# Side-chain changes in a minibinder against a myelin P2-like protein

The target was a myelin P2-like protein from Comatulida, and the binder was an 80-residue helical miniprotein.

Target sequence: MPSADKFVGVYGLHKSENFDEYMKALGVGMILRNLGNTAKPTLTVTANGDSLKFFSQTTLKNTTIEFTIGKEAESSTMDGRKIKSTVVWDGEKLKEVQVSVDGKGKTTTIEREMNDEGDLVITCTVDNIVGVRVYRKK

Starting binder: VHHYSKAEYESILDEAEFLLKAARRILRTQRDTLSPERYRKVEDLERELEEIYNELKRTGSVDPRLVRRLKRAAKKLIRI

Predicted structure:
Amino acid sequence: MPSADKFVGVYGLHKSENFDEYMKALGVGMILRNLGNTAKPTLTVTANGDSLKFFSQTTLKNTTIEFTIGKEAESSTMDGRKIKSTVVWDGEKLKEVQVSVDGKGKTTTIEREMNDEGDLVITCTVDNIVGVRVYRKK
Amino acid sequence: VHHYSKAEYESILDEAEFLLKAARRILRTQRDTLSPERYRKVEDLERELEEIYNELKRTGSVDPRLVRRLKRAAKKLIRI
């Protein structure tokens, strides 16, 4: 079993690819997309066994994502959709599929992995649009 | 002449309100955390965002200059 401890750290955003199109596909408006393209959040990742916490900090908003690997959870998206998701190991990656509870929202996939340089790579997919965010340890 | 749809107007109005509320939250909660210079910058941004929001509400429409002002104010706020 891979260890979630490999993701632990404090990161700054190093690279962002195609994130505007990803946000647009999720219905994010033009003003907040413009900010999302320029923001450089600080991301703090902590772990306790199979439970992970991703704490993202910007001046406008702090966001916390928490999950236990293998445990289904419900949450709400920014546009108010209720989703269910489970994060599982897929080799060395954490893979998350977010499915709308009412069947009417878009399905999204989030993958989290470490690259050979020790960066945290987060890949988000919706409607075959792939956005990639690379976080580098501070 | 650039025309924004009703849906675009409503989205921009909502986003302007979000940003205004964020600036106001900073002013309420971070007076002692921010330097006086940064605090004054947020005060100026709150005023600019309020003007933009009120203009959007008053006119029921969006022009490109107002969008540029909103984008600029938003970028300045995120950098505080």

The target's site comprised a largely hydrophobic helical stretch (M30, I31, L32, N34, L35 and T38), loop residues on either side (G27, V28, G29 and A39), and a second loop (T59 and L60) leading into a strand at K61. All structures and outcomes described here were computed, not measured.

## 1. R79→M

Changing R79 to methionine was predicted to be harmless, but brought no gain. Both residues, in binder helix 3, only grazed target T59, suggesting that the charge mattered little there. The starting design remained the current lead.

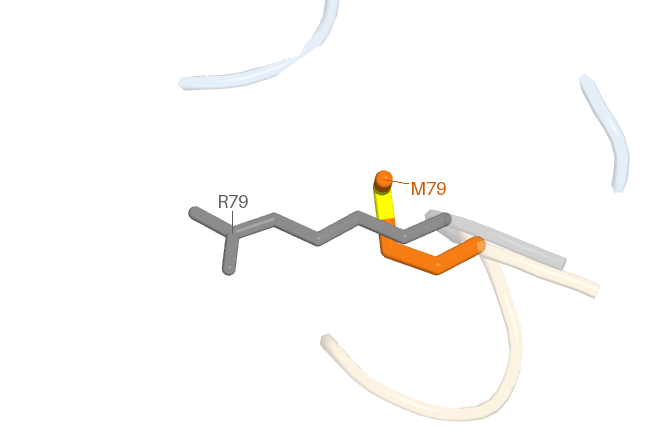
R79→M, with no target residue near enough to draw; close-ups show old side chains in gray, new ones in orange and target residues in blue. Each close-up shows one of several predicted models, with close polar atoms joined by dashes; the discussion ignores those that don't recur across predictions.

## 2. L70→V

With L70→V in helix 3, the variant came out about level in the prediction. The shorter valine still rested against target I31, preserving the hydrophobic contact. The change was not retained.

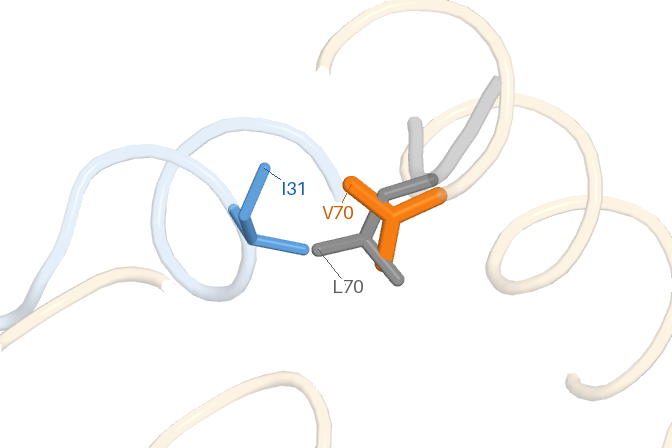
L70→V beside target I31.

## 3. I78→Q

The modelled interface improved with I78→Q in helix 3. Isoleucine had lain against target L35, A39 and L60. Glutamine kept the L35 contact and the hydrogen bond from its own backbone to target T59, while adding hydrogen bonds to target T38 and the L35 backbone. Its amide probably satisfied polar groups that a hydrocarbon could not. Elsewhere, binder V67 met target M30, and binder K71 left target N34. This variant became the current lead.

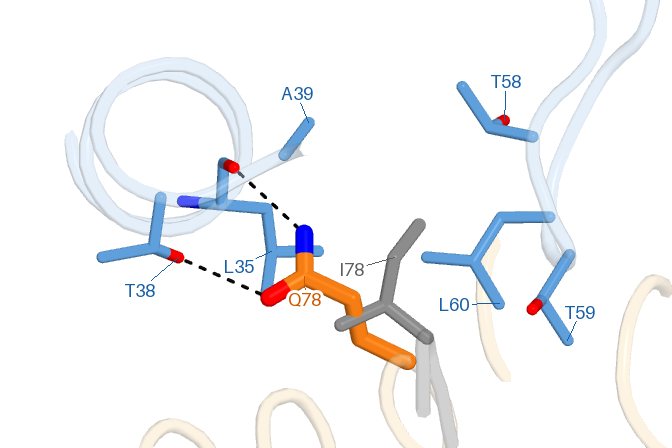
I78→Q among target L35, T38, A39, T58, T59 and L60.

## 4. S11→N

S11→N in helix 1 left the prediction essentially unchanged. Serine had skimmed target G29, and asparagine reached G27 and G29 just as lightly, apparently too little to matter. The current lead stood.

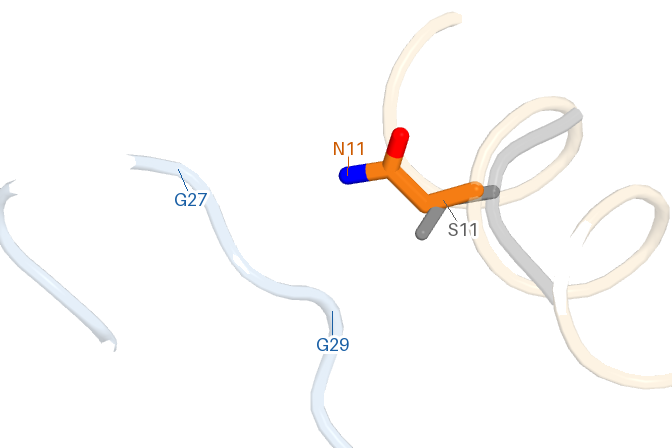
S11→N near target G27 and G29.

## 5. A74→I

The A74→I variant underperformed severely in silico and was discarded. From helix 3, alanine had contacted target L35. Isoleucine also reached target I31, while binder K71 shifted from I31 to target N34. The bulky, branched side chain may have crowded the space between the two helices.

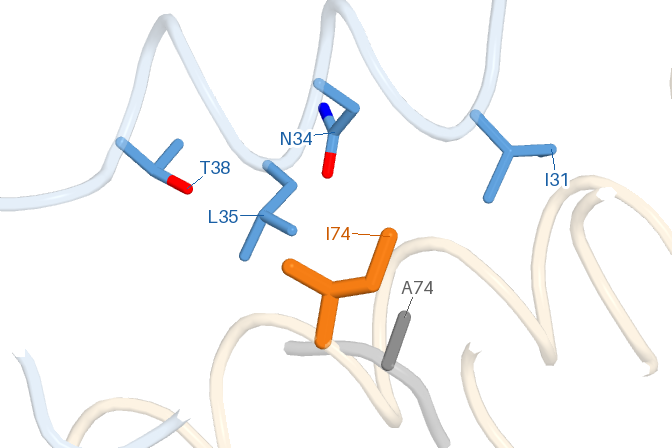
A74→I facing target I31, N34, L35 and T38.

## 6. L77→F

L77→F in helix 3 was predicted to be very harmful and was dropped. Either side chain leaned on target L60, which binder L19 now touched too, but the backbone of binder Q78 lost its hydrogen bond to target T59. The larger ring may have disturbed the fit against this loop.

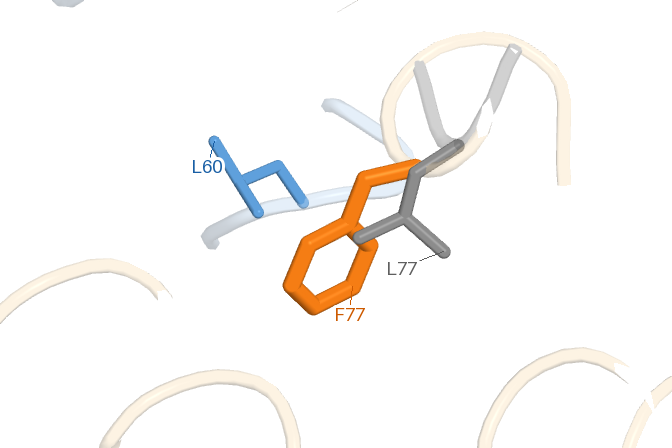
L77→F beside target L60.

## 7. S11→N, A74→G and K75→Y

Combining S11→N, A74→G and K75→Y gave a variant that came out ahead in the prediction. Binder N11 settled against target G29, while G74 retained only a glancing contact with target L35. In helix 3, Y75 gave up the lysine's hydrogen bonds to target N34 and T38 and merely brushed L35. Binder L19 gained contacts with target L35 and L60.

Removing the methyl group at position 74 may have let the helices seat differently, but no single change could be credited, and S11→N alone had been neutral. All three were carried into the current lead.

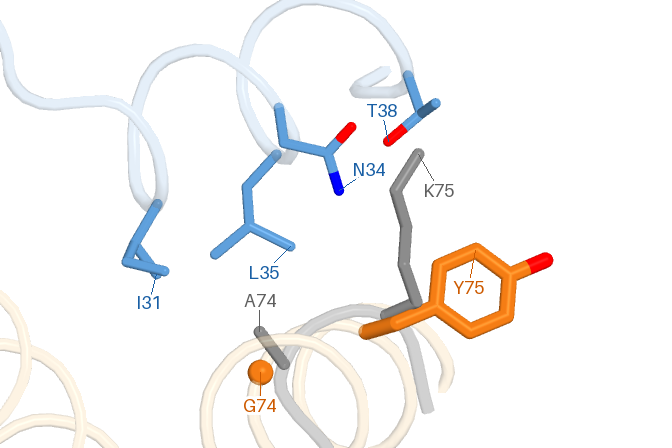
K75→Y and A74→G with target I31, N34, L35 and T38.

## 8. R25→M

The R25→M variant was expected to be a much weaker binder and was set aside. Arginine, in helix 1, had donated a hydrogen bond to the backbone of target L60. Methionine's side chain has no donor, and the variant could not be placed reliably on the target, leaving its contacts unknown.

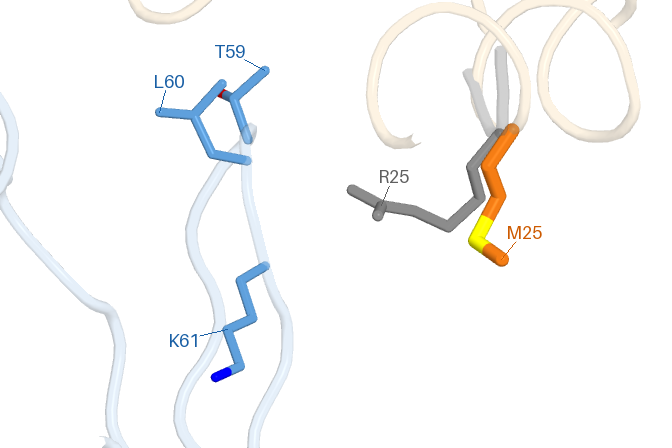
R25→M superimposed on the current lead's pose, with target T59, L60 and K61.

## 9. L70→A

Trimming the side chain with L70→A made little difference in silico, and leucine was kept. Even alanine reached target I31. Binder N11 traded its contact with target G29 for a hydrogen bond to the G27 backbone, binder K71 met target M30 and N34, and binder L19 left target L60. These shifts may have offset one another.

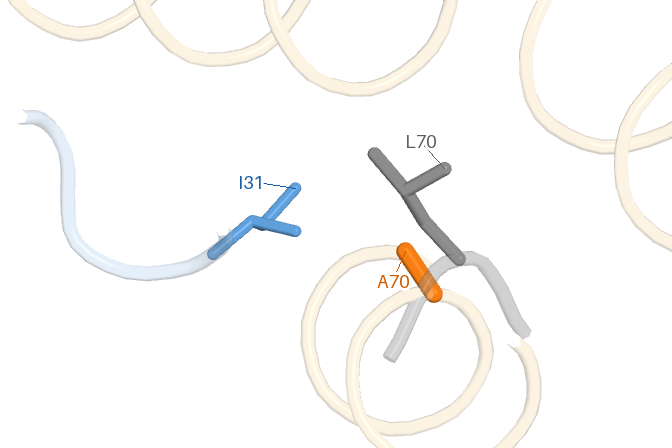
L70→A next to target I31.

## 10. Q78→D

The modelled interface deteriorated sharply with Q78→D. In the current lead, glutamine touched target L35, A39 and L60 and hydrogen-bonded to T38. Aspartate kept only the L60 contact and the bond from its backbone to target T59. Shorter, charged and lacking a side-chain donor, it probably suited this partly hydrophobic spot poorly. Glutamine stayed.

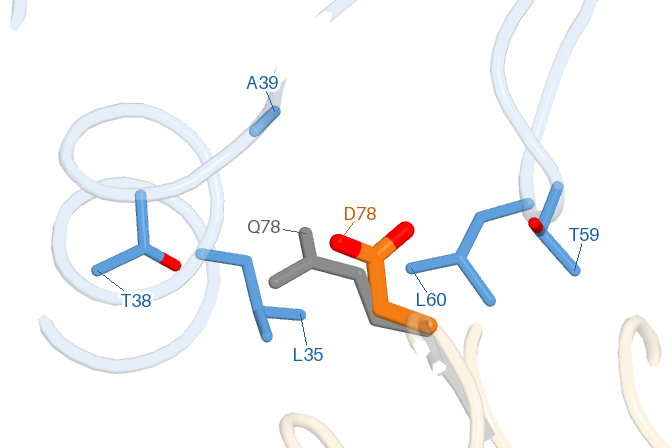
Q78→D among target L35, T38, A39, T59 and L60.

## 11. R25→F

R25→F fell far behind in the prediction and was not adopted. As with methionine, no dependable arrangement of the complex emerged. An aromatic ring offers bulk but cannot reproduce arginine's hydrogen bond to the target L60 backbone, a likely reason for the decline.

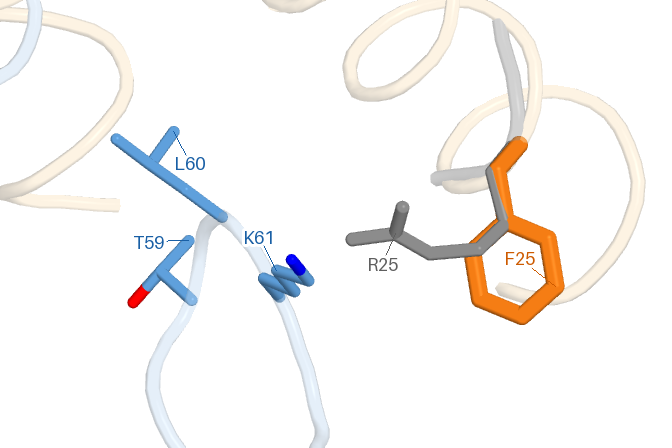
R25→F overlaid on the current lead's pose, with target T59, L60 and K61.

## 12. R25→S

The change R25→S was predicted to be strongly harmful, so arginine remained. Serine made no persistent target contact, and binder Y4 and N11 lost touch with target M30 and G29, respectively. Although polar, serine was presumably too short to reach the target L60 backbone. Together, the replacements at position 25 suggested a need for both length and a donor, and possibly positive charge.

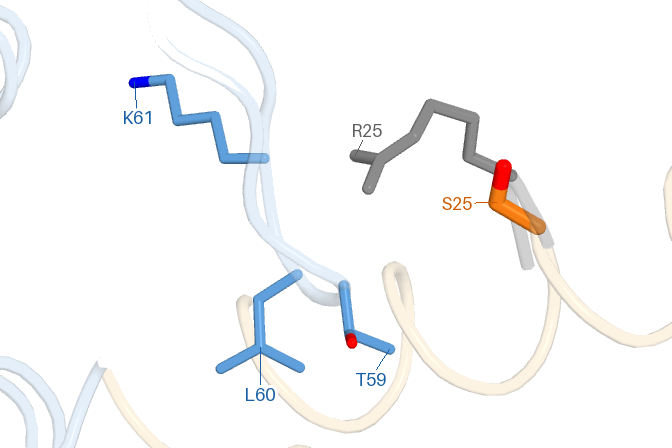
R25→S near target T59, L60 and K61.

## 13. L77→F

Tried again on the newer current lead, L77→F underperformed by a wide margin in silico and was rejected. The ring touched target T59 as well as L60, but binder R25 lost its bond to the L60 backbone and binder Q78 its contact with L60. Binder N11 also left target G29. In both backgrounds, phenylalanine appeared to disrupt other residues' hold on the same loop.

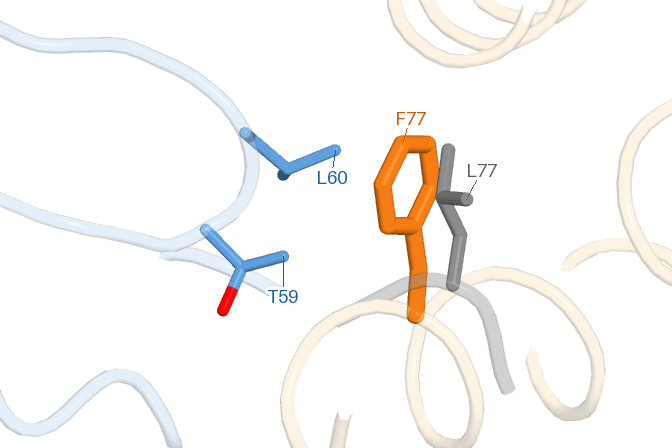
L77→F against target T59 and L60.

## 14. K71→L

The K71→L variant was expected to be a stronger binder. Lysine, in helix 3, had contacted target I31, whereas leucine lay against both I31 and N34. An uncharged aliphatic side chain plausibly matched this mostly nonpolar helix face better. The variant became the current lead.

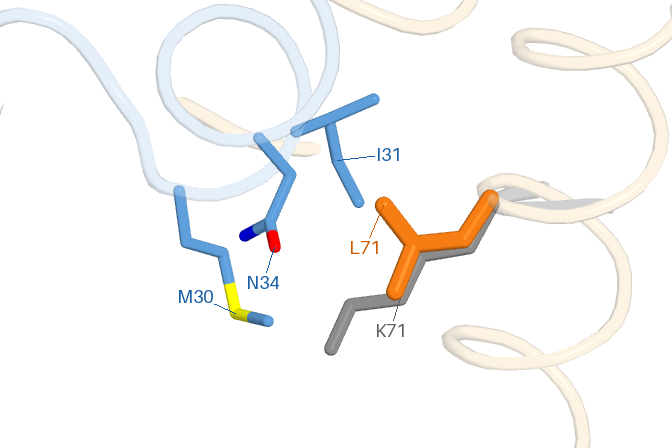
K71→L facing target M30, I31 and N34.

## 15. S5→T, E15→D and T33→I

Together, S5→T, E15→D and T33→I were predicted to be neutral, and none was carried forward. Binder loop positions 5 and 33 had no lasting target contact before or after. In helix 1, E15 had touched target G29, I31 and L32 and hydrogen-bonded to their backbone. The shorter aspartate kept these interactions except at G29, and binder Q78 lost contact with target A39. Either carboxylate could probably cap the exposed backbone amides at the start of the target helix.

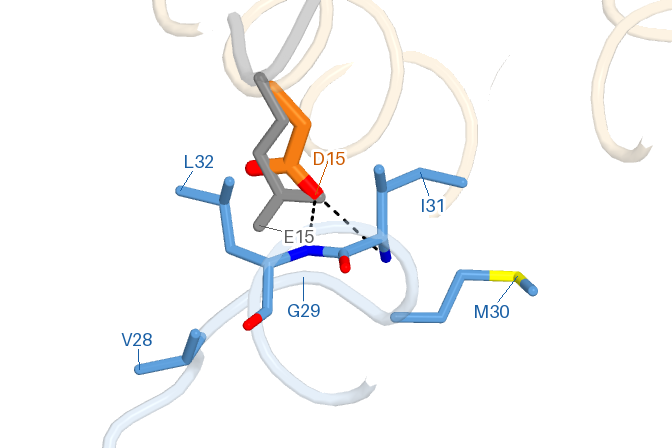
E15→D with target V28, G29, M30, I31 and L32.

## 16. F18→L

With F18→L in helix 1, the modelled interface deteriorated. Phenylalanine had spanned target L32 and K61, while leucine scarcely reached L32, suggesting that the ring's size let it bridge helix and strand. The change was not kept.

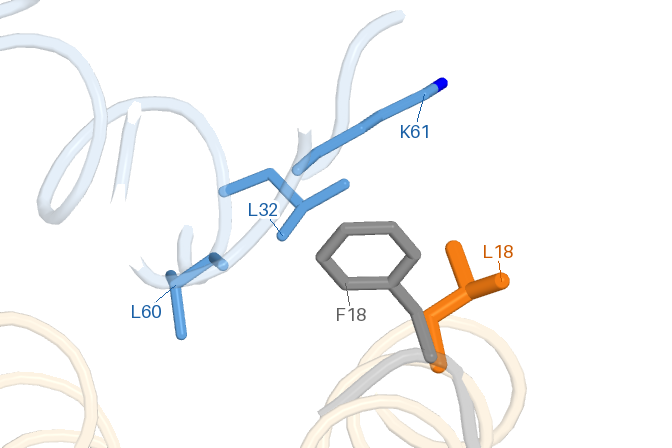
F18→L near target L32, L60 and K61.

## The final design and what the predictions favored

Variant 14 was the best overall and finished far ahead of the starting design in the prediction. It carried S11→N, K71→L, A74→G, K75→Y and I78→Q.

Final binder: VHHYSKAEYENILDEAEFLLKAARRILRTQRDTLSPERYRKVEDLERELEEIYNELKRTGSVDPRLVRRLLRAGYKLQRI

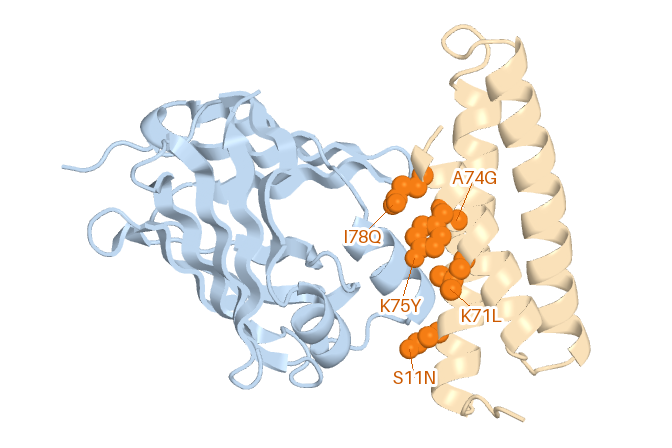
The final complex, with the target pale blue, the binder pale orange and side chains differing from the start as orange spheres.

The final interface was modelled with confidence. Binder I12 and V67 covered target M30, binder L70 and L71 met target I31, and binder L19 and L77 met target L60. Binder Y75 now lay along target N34, L35 and T38 and hydrogen-bonded to N34, although its contribution was never isolated.

The predictions favored this hydrophobic face combined with polar binder residues that reached the target's backbone: glutamine at 78, arginine at 25 and probably a carboxylate at 15, where only acidic residues were examined. They also preferred phenylalanine at 18, leucine at 71 and 77, and a small residue at 74, while positions 11, 70 and 79 tolerated the changes tried. They argued against added bulk at 74 or 77, a smaller side chain at 18, aspartate at 78, and short or nonpolar replacements at 25.